The target was the regulatory protein RecX from Algiphilus sp., possibly a single domain of it. The site lay toward its N-terminus, where an arginine-rich stretch ran into a helix, and included a neighbouring patch from further along the chain. All structures and binding effects described here were computed, and none was measured.

Target sequence: MRKPQASRAKRREPLSAKARAVELLTRREHGARELKRKLIAKGLEAEAAEAAVDELAAEGWQSDLRYAQAITRSRARQGYGPRRIAYELVQAGVDAATADEAMRLEDCDWHAIAQDWVQRKQTAPPEDPAAVARLRRKLHGRGFDERIVRSVIAGDDDPSD

Starting binder sequence: MSKLKKLLEEIMEELAKSFPDDPEFRKLYKEFMEALKKGDIKKAIRVLRKLVKAYDRRLRRRR

Here is the predicted structure of the unmutated complex.
Amino acid sequence: MRKPQASRAKRREPLSAKARAVELLTRREHGARELKRKLIAKGLEAEAAEAAVDELAAEGWQSDLRYAQAITRSRARQGYGPRRIAYELVQAGVDAATADEAMRLEDCDWHAIAQDWVQRKQTAPPEDPAAVARLRRKLHGRGFDERIVRSVIAGDDDPSD
Amino acid sequence: MSKLKKLLEEIMEELAKSFPDDPEFRKLYKEFMEALKKGDIKKAIRVLRKLVKAYDRRLRRRR
């Protein structure tokens, strides 16, 4: 069954989709899923948004890897650890391998990041066992692995690999 | 730079053709082409953003 011409003409306005996508990408990196969603939210047909993003990704203007690197830098500055960042990236539609590669390329000092976050939240190291337990839970909630959490709680300067 | 210039030119040409008799569109297209001719990519991007906004305003009023 062929669809009405008006319906097809409406779906064939990718001009606005590609132009809008490029304008967004000149501001910052976007994941493919985020970019498609923004275009649809602006009233563009889903097929036109998908085609525009796919074309820009094939040409290298859109990159999930560069997006993941940008998110990693931003969240690390906010005191988040690698598990929380990976989760956010996967939820945003970045595959796990790309998220892992992005975090590896950024080579963040997760111990220093966790330590800085604790120092901003504490006027003095906690000695009470219940307070220590709460801090451990907070650090895990921010996405730091057990090795880093243990090292920061113990006060080590820089736990080696 | 030539790949970015070509991409911007293609997009700008498509947008400008959407309202070919519109004075604002003709003015912005001219400004865009002048910026590209001088190699001023930052200005070309700013003009593109203005045209996208103008395009959106026209779509809302006409549709």
């Amino acid at each position: 069954m062929r669809k009405p011409q008006a319906s097809r003409a409406k779906r064939r306005e990718p001009l606005s989709a590609k132009a809008r996508a490029v304008e967004l990408l000149t501001r910052r990196e976007h994941g493919a899923r985020e970019l498609k969603r923004k275009l649809i939210a602006k009233g563009l047909e889903a097929e036109a948004a998908e085609a525009a993003v796919d074309e820009l990704a094939a040409e290298g203007w859109q990159s999930d890897l560069r997006y993941a690197q940008a998110i990693t830098r931003s969240r690390a500055r906010q005191g988040y650890g690698p598990r929380r960042i990976a989760y956010e990236l996967v939820q945003a539609g970045v595959d796990a391998a790309t998220a892992d590669e992005a975090m590896r390329l950024e080579d963040c000092d997760w111990h220093a990041i966790a330590q800085d976050w604790v120092q901003r939240k504490q006027t003095a190291p906690p000695e009470d066992p219940a307070a220590v337990a709460r801090l451990r839970r907070k650090l895990h909630g921010r996405g730091f692995d057990e090795r880093i959490v243990r090292s920061v709680i113990a006060g080590d300067d820089d736990p080696s690999d | 730079m030539s790949k970015l210039k070509k991409l911007l030119e293609e997009i700008m040409e498509e947008l400008a053709k959407s309202f070919p008799d519109d004075p604002e569109f003709r003015k912005l297209y001219k400004e865009f082409m002048e910026a590209l001719k001088k190699g001023d990519i930052k200005k070309a991007i700013r003009v593109l953003r203005k045209l996208v906004k103008a395009y959106d305003r026209r779509l809302r009023r006409r549709r």

The binder was a 63-residue minibinder with three helices. Each mutant was built on, and compared with, the best design so far, called the template.

The first mutant was Leu4Phe/Leu7Phe/Glu10Ser/Asp56Ser, three mutations in helix 1 and one in helix 3. The starting binder had no reliable docked position, so the old residues had no assignable contacts. My read was a probable loss in affinity. The mutant did not dock reliably either, leaving no structural explanation.

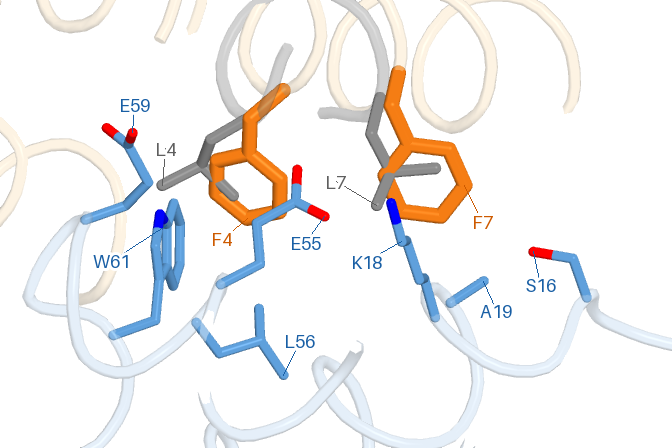
Leu4Phe and Leu7Phe near target Lys18, Leu56 and Trp61, with old side chains gray, new ones orange and target residues blue. In every panel, a dashed line is a polar contact in that particular model; the description keeps to bonds found in a majority of the models.

Leu4Glu/Asp56Glu put glutamate in helices 1 and 3, again at positions without known partners. With these mutations, the binder was predicted to hold the target less firmly. Its placement remained uncertain, so neither glutamate could be blamed.

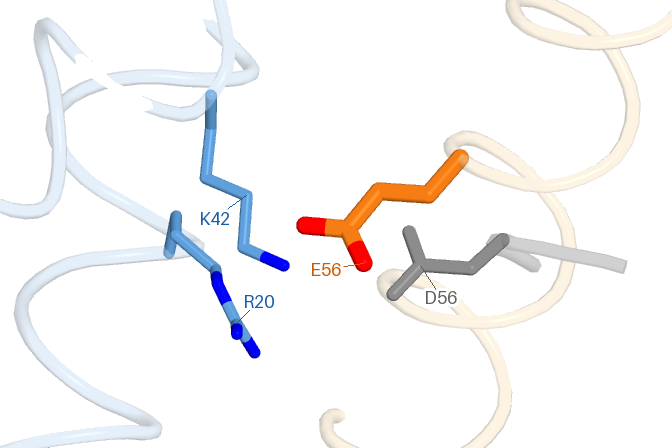
Asp56Glu with target Arg20 and Lys42.

Leu4Ile/Leu7Glu replaced two helix 1 leucines whose contacts were likewise unknown. If this pair were introduced, binding would probably be compromised. No trustworthy pose emerged to show why, and the starting binder remained the template.

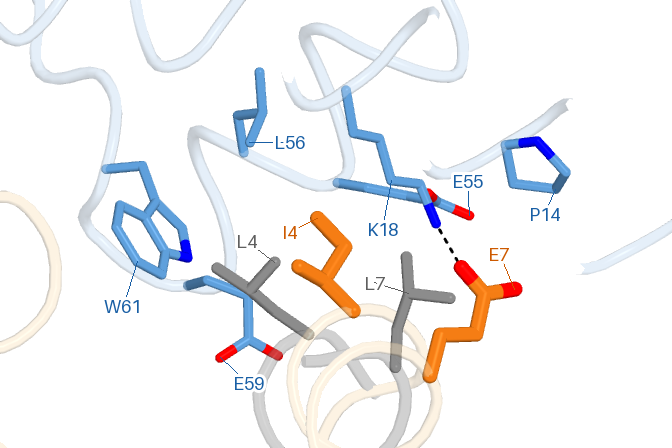
Leu4Ile and Leu7Glu near target Lys18, Leu56, Glu59 and Trp61.

Leu4Lys/Leu48Tyr changed one leucine in helix 1 and another in helix 3, neither with a defined partner. I read this as a probable gain in affinity, and it became the template. The binder now docked in a definite way: Tyr48 hydrogen-bonded to the backbone of target Ala19 and packed against Ala19 and Glu23, while Lys4 only grazed target Thr26 and Trp61. A ring tipped with a hydroxyl plausibly supplied an anchor that leucine could not, although the two mutations were not separated.

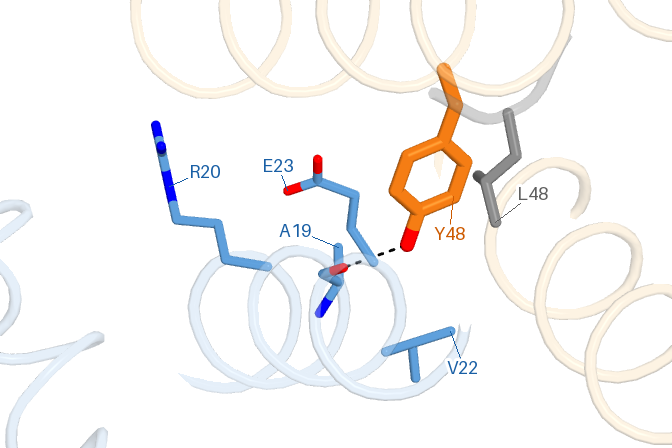
Leu48Tyr with target Ala19, Arg20, Val22 and Glu23.

Leu7Gln/Glu14Met altered helix 1, where Leu7 lay against target Val22 and Trp61, and Glu14 against target Leu15. This mutant was expected to grip the target less firmly. Gln7 hydrogen-bonded to Trp61 and Met14 still touched Leu15, but the binder shifted, losing the bonds from its Ser18 and Tyr55 to target Arg12. A polar amide may have been a poor substitute for leucine on that hydrophobic patch.

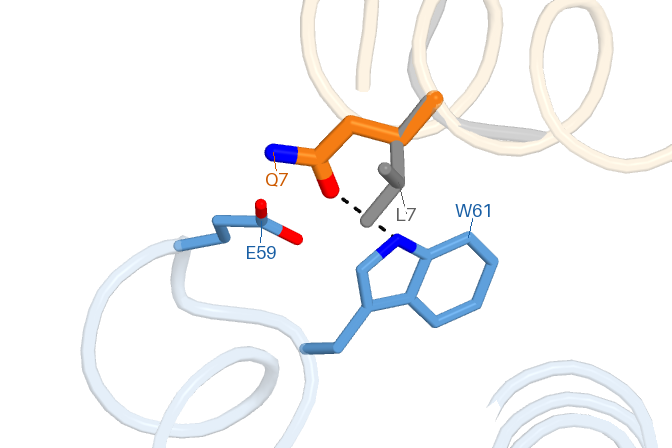
Leu7Gln with target Glu59 and Trp61.

Leu51Ala/Arg62Asn fell in helix 3. Leu51 had no steady target contact, and Arg62 sat close to target Arg8 and Arg12. Were both made, binding would probably be improved, so they were carried forward. Ala51 stayed off the target, Asn62 brushed Arg12, and binder Leu8 gained packing on target Trp61. Relief of repulsion between arginines was a likely reason, though Ala51 may have contributed indirectly.

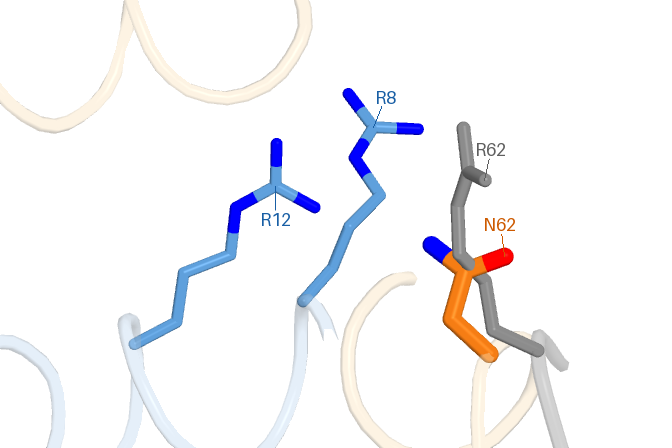
Arg62Asn with target Arg8 and Arg12.

Leu8Tyr enlarged the helix 1 residue resting on target Trp61. My reading was that affinity probably fell. Tyr8 packed on target Val22 and Thr26 instead, and binder Ile45 lost its contact with Thr26. The larger ring seemed to trade away a useful fit and displace a neighbour.

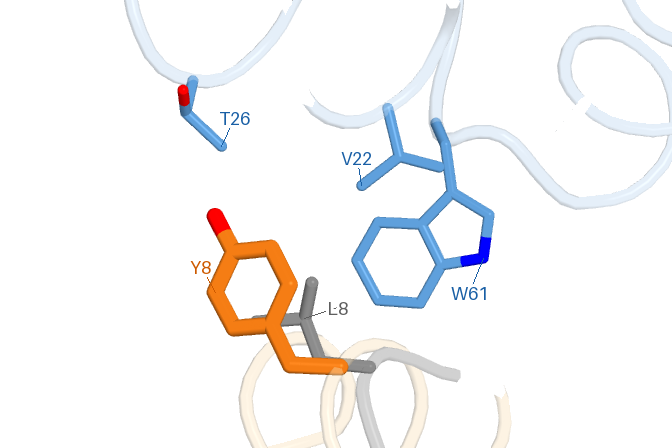
Leu8Tyr with target Val22, Thr26 and Trp61.

Ser18Ala/Phe19Val/Tyr48Leu/Leu59Ile changed three residues touching target Arg12: Ser18 through a backbone hydrogen bond, and Phe19 and Leu59 through packing. Tyr48 was bonded to the backbone of target Ala19 and lay on Val22 and Glu23. With this set, the modelled binder held the target less firmly. It moved, and of the four new residues only Ile59 kept a steady contact, still with Arg12. Losing two aromatic contacts probably mattered, but the cost could not be apportioned.

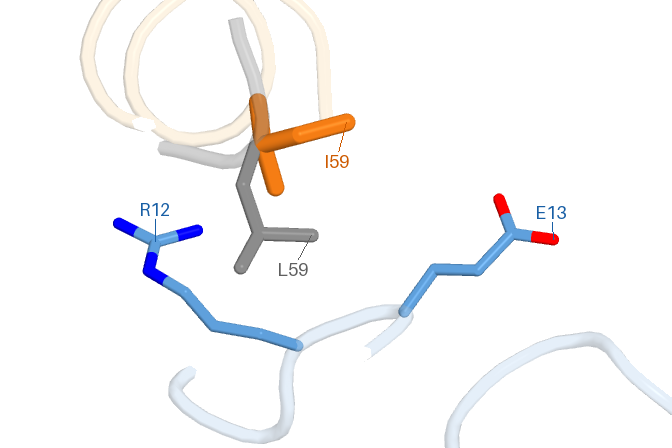
Leu59Ile with target Arg12 and Glu13.

Glu14Phe/Phe19Tyr/Ile45Thr/Tyr48Pro replaced residues packing on target Leu15, Arg12, Thr26 and the Val22/Glu23 pair, respectively. If these were made, binding would probably be severely compromised. The binder no longer had a dependable pose. Proline was a natural suspect, since it removed the tyrosine's hydrogen bond and could distort helix 3, but it was not tested alone.

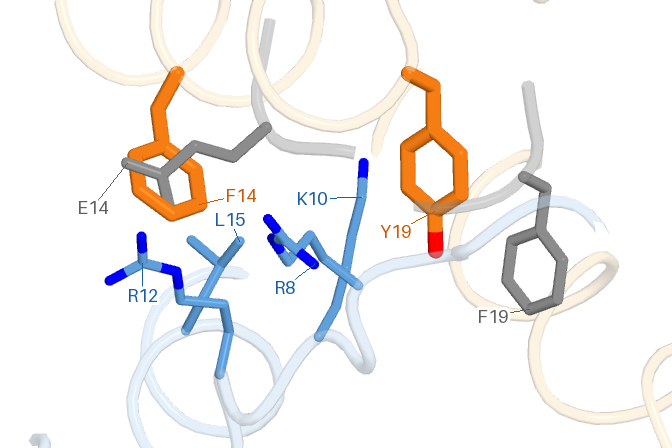
Glu14Phe and Phe19Tyr near target Arg8, Lys10, Arg12 and Leu15.

Lys4Glu/Ala16Arg/Ile45Gln/Asp56Glu came next. Lys4 lay on target Trp61 near the like-charged Arg66, Ala16 had no steady partner, Ile45 touched target Thr26, and Asp56 bonded to target Ser16 and formed a salt bridge with Arg20. I read this as probably no real difference in affinity, and the template stayed. Glu4 and Gln45 kept the packing, Arg16 made no steady contact, and Glu56 kept the salt bridge without the Ser16 bond. These positions appeared tolerant, unless opposing effects cancelled.

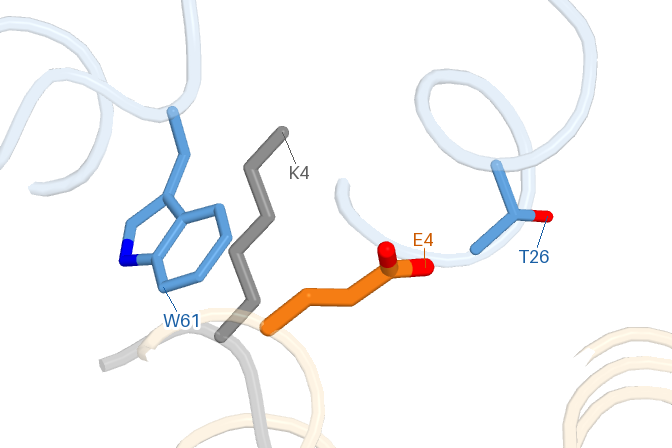
Lys4Glu with target Thr26 and Trp61.

Phe19Pro changed the loop residue after helix 1 that packed on target Arg12. With proline there, the binder was predicted to hold on less firmly. Pro19 made no lasting target contact. The loss of a ring against the arginine could explain this, as could an altered loop shape.

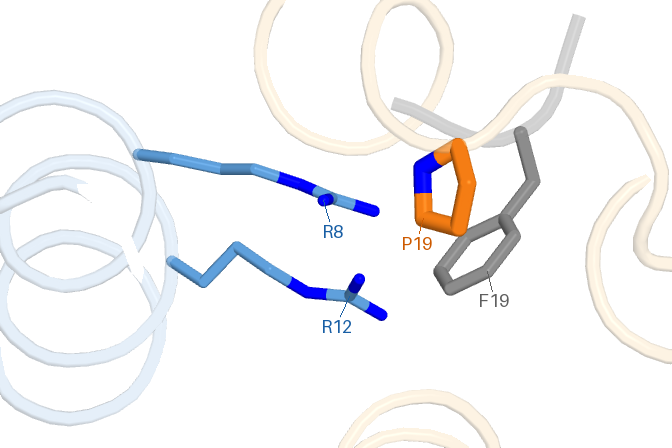
Phe19Pro with target Arg8 and Arg12.

Arg58Trp replaced a helix 3 residue with no steady target contact. If it were made, binding would probably be improved, and it entered the template. Trp58 had no steady contact either, but the binder shifted, and its Glu14 now packed on target Ser16 and hydrogen-bonded to both its side chain and backbone. The effect looked indirect, perhaps from shedding positive charge near an arginine-rich region.

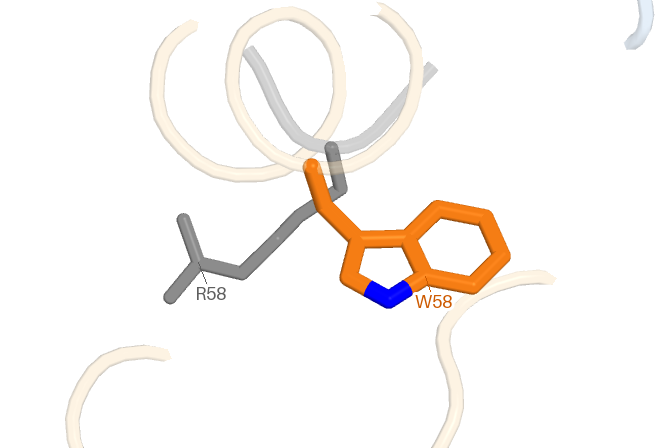
Arg58Trp, with no target residue close enough to be drawn.

Leu8Val/Glu14Tyr changed the helix 1 residues that packed on target Trp61 and bonded to target Ser16. My read was probably a large loss in affinity. No reliable docking remained. Valine may have been too short to reach Trp61, and tyrosine was unlikely to reproduce the carboxylate's bonds; either could have been responsible.

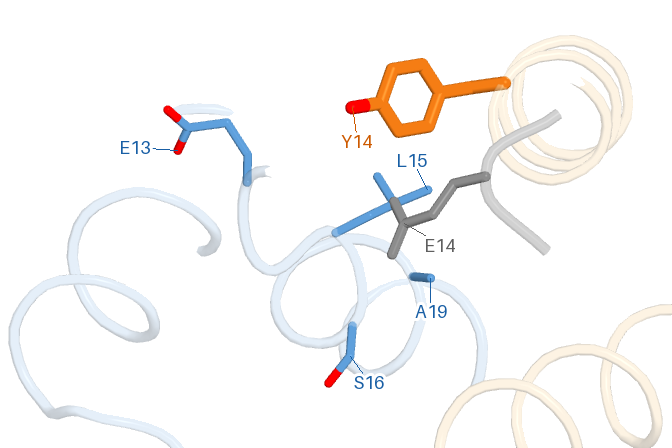
Glu14Tyr with target Glu13, Leu15, Ser16 and Ala19.

Leu59Met altered a helix 3 residue then resting on target Pro14. The modelled mutant held the target about as firmly and was not kept. Met59 preserved that packing, while binder Arg63 drew away from target Arg11. A flexible hydrophobe of similar size apparently served equally well.

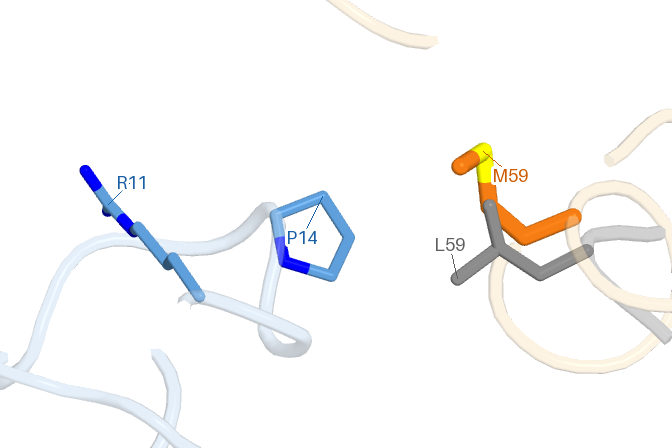
Leu59Met with target Arg11 and Pro14.

Leu7Thr shortened the helix 1 residue that packed on target Lys18 and Trp61. With threonine in place, binding would probably be badly compromised. Thr7 still touched Trp61 and hydrogen-bonded to target Glu59, but the binder shifted and its Glu14 lost the backbone bond and packing with target Ser16. As with glutamine, a new hydrogen bond seemed unable to replace leucine's nonpolar bulk.

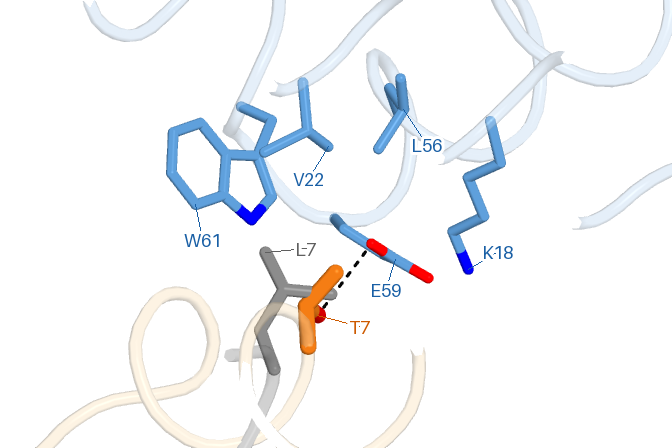
Leu7Thr with target Lys18, Val22, Leu56, Glu59 and Trp61.

Lys3Met/Ile11Val/Ser18Lys/Ile45Lys spanned helices 1 and 3. Lys3 and Ser18 had no steady partners in this template, Ile11 lay on target Ala19 and Val22, and Ile45 on target Thr26 and Trp61. I read this as a probable gain in affinity, and all four were carried forward. Met3 packed on target Glu59, Val11 kept both contacts, and Lys45 kept Thr26. Binder Lys18 lay along target Glu13 and hydrogen-bonded to the backbone of Pro14. The pose shifted, bringing binder Leu7 onto target Leu56 and binder Arg49 to the backbone of target Thr26. Longer reach at positions 3 and 18 may have helped, but no mutation was isolated.

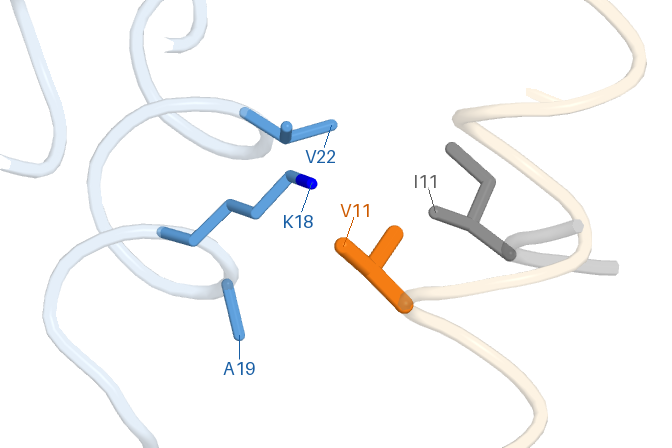
Ile11Val with target Lys18, Ala19 and Val22.

Tyr29Phe/Tyr55Phe removed two hydroxyls. Tyr29, in helix 2, had no steady target contact, whereas Tyr55, in helix 3, bonded to the backbone of target Glu13 and packed on Leu15. This binder was predicted to hold the target less firmly. Phe55 kept the packing but lost the hydrogen bond, the likeliest cause, although an effect of Phe29 on the fold was not excluded.

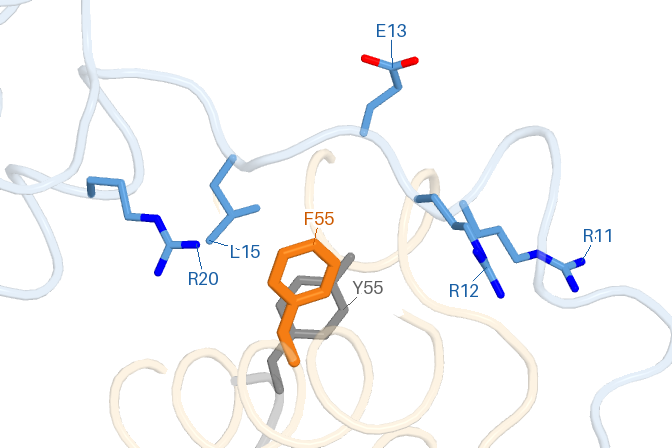
Tyr55Phe with target Arg12, Glu13 and Leu15.

The best design was therefore the template completed by Lys3Met/Ile11Val/Ser18Lys/Ile45Lys, which also carried Leu4Lys/Leu48Tyr, Leu51Ala/Arg62Asn and Arg58Trp. It had a confidently modelled interface and was predicted to bind far better than the start.

Final binder sequence: MSMKKKLLEEVMEELAKKFPDDPEFRKLYKEFMEALKKGDIKKAKRVYRKAVKAYDRWLRRNR

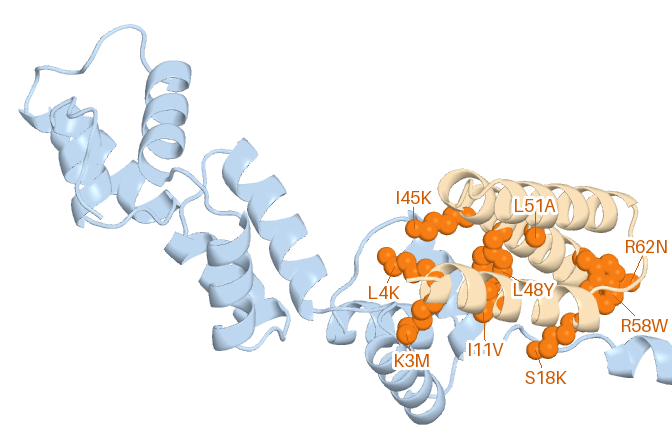
The final complex, with the target pale blue, the binder pale orange and side chains that differ from the start as orange spheres.

The predictions favored a hydrophobic face on helix 1, with leucines at binder positions 7 and 8 against target Trp61 and an aliphatic residue at 11 over target Ala19 and Val22. Around it, they favored polar groups that reached the target backbone: Glu14 to Ser16, Lys18 to Pro14, Tyr48 to Ala19 and Tyr55 to Glu13. An acid at binder position 56 paired with target Arg20. Uncharged residues at 58, 59 and 62 suited the arginine-rich stretch, and all three finally packed on target Arg12. Positions 4 and 45 appeared more permissive. The changes to avoid, on these predictions, were polar replacements for Leu7, tyrosine at 8 and proline at 19 and, judging only from combined mutations, aromatics at 14, loss of either interface tyrosine, and positive charge at 62 beside the target's arginines.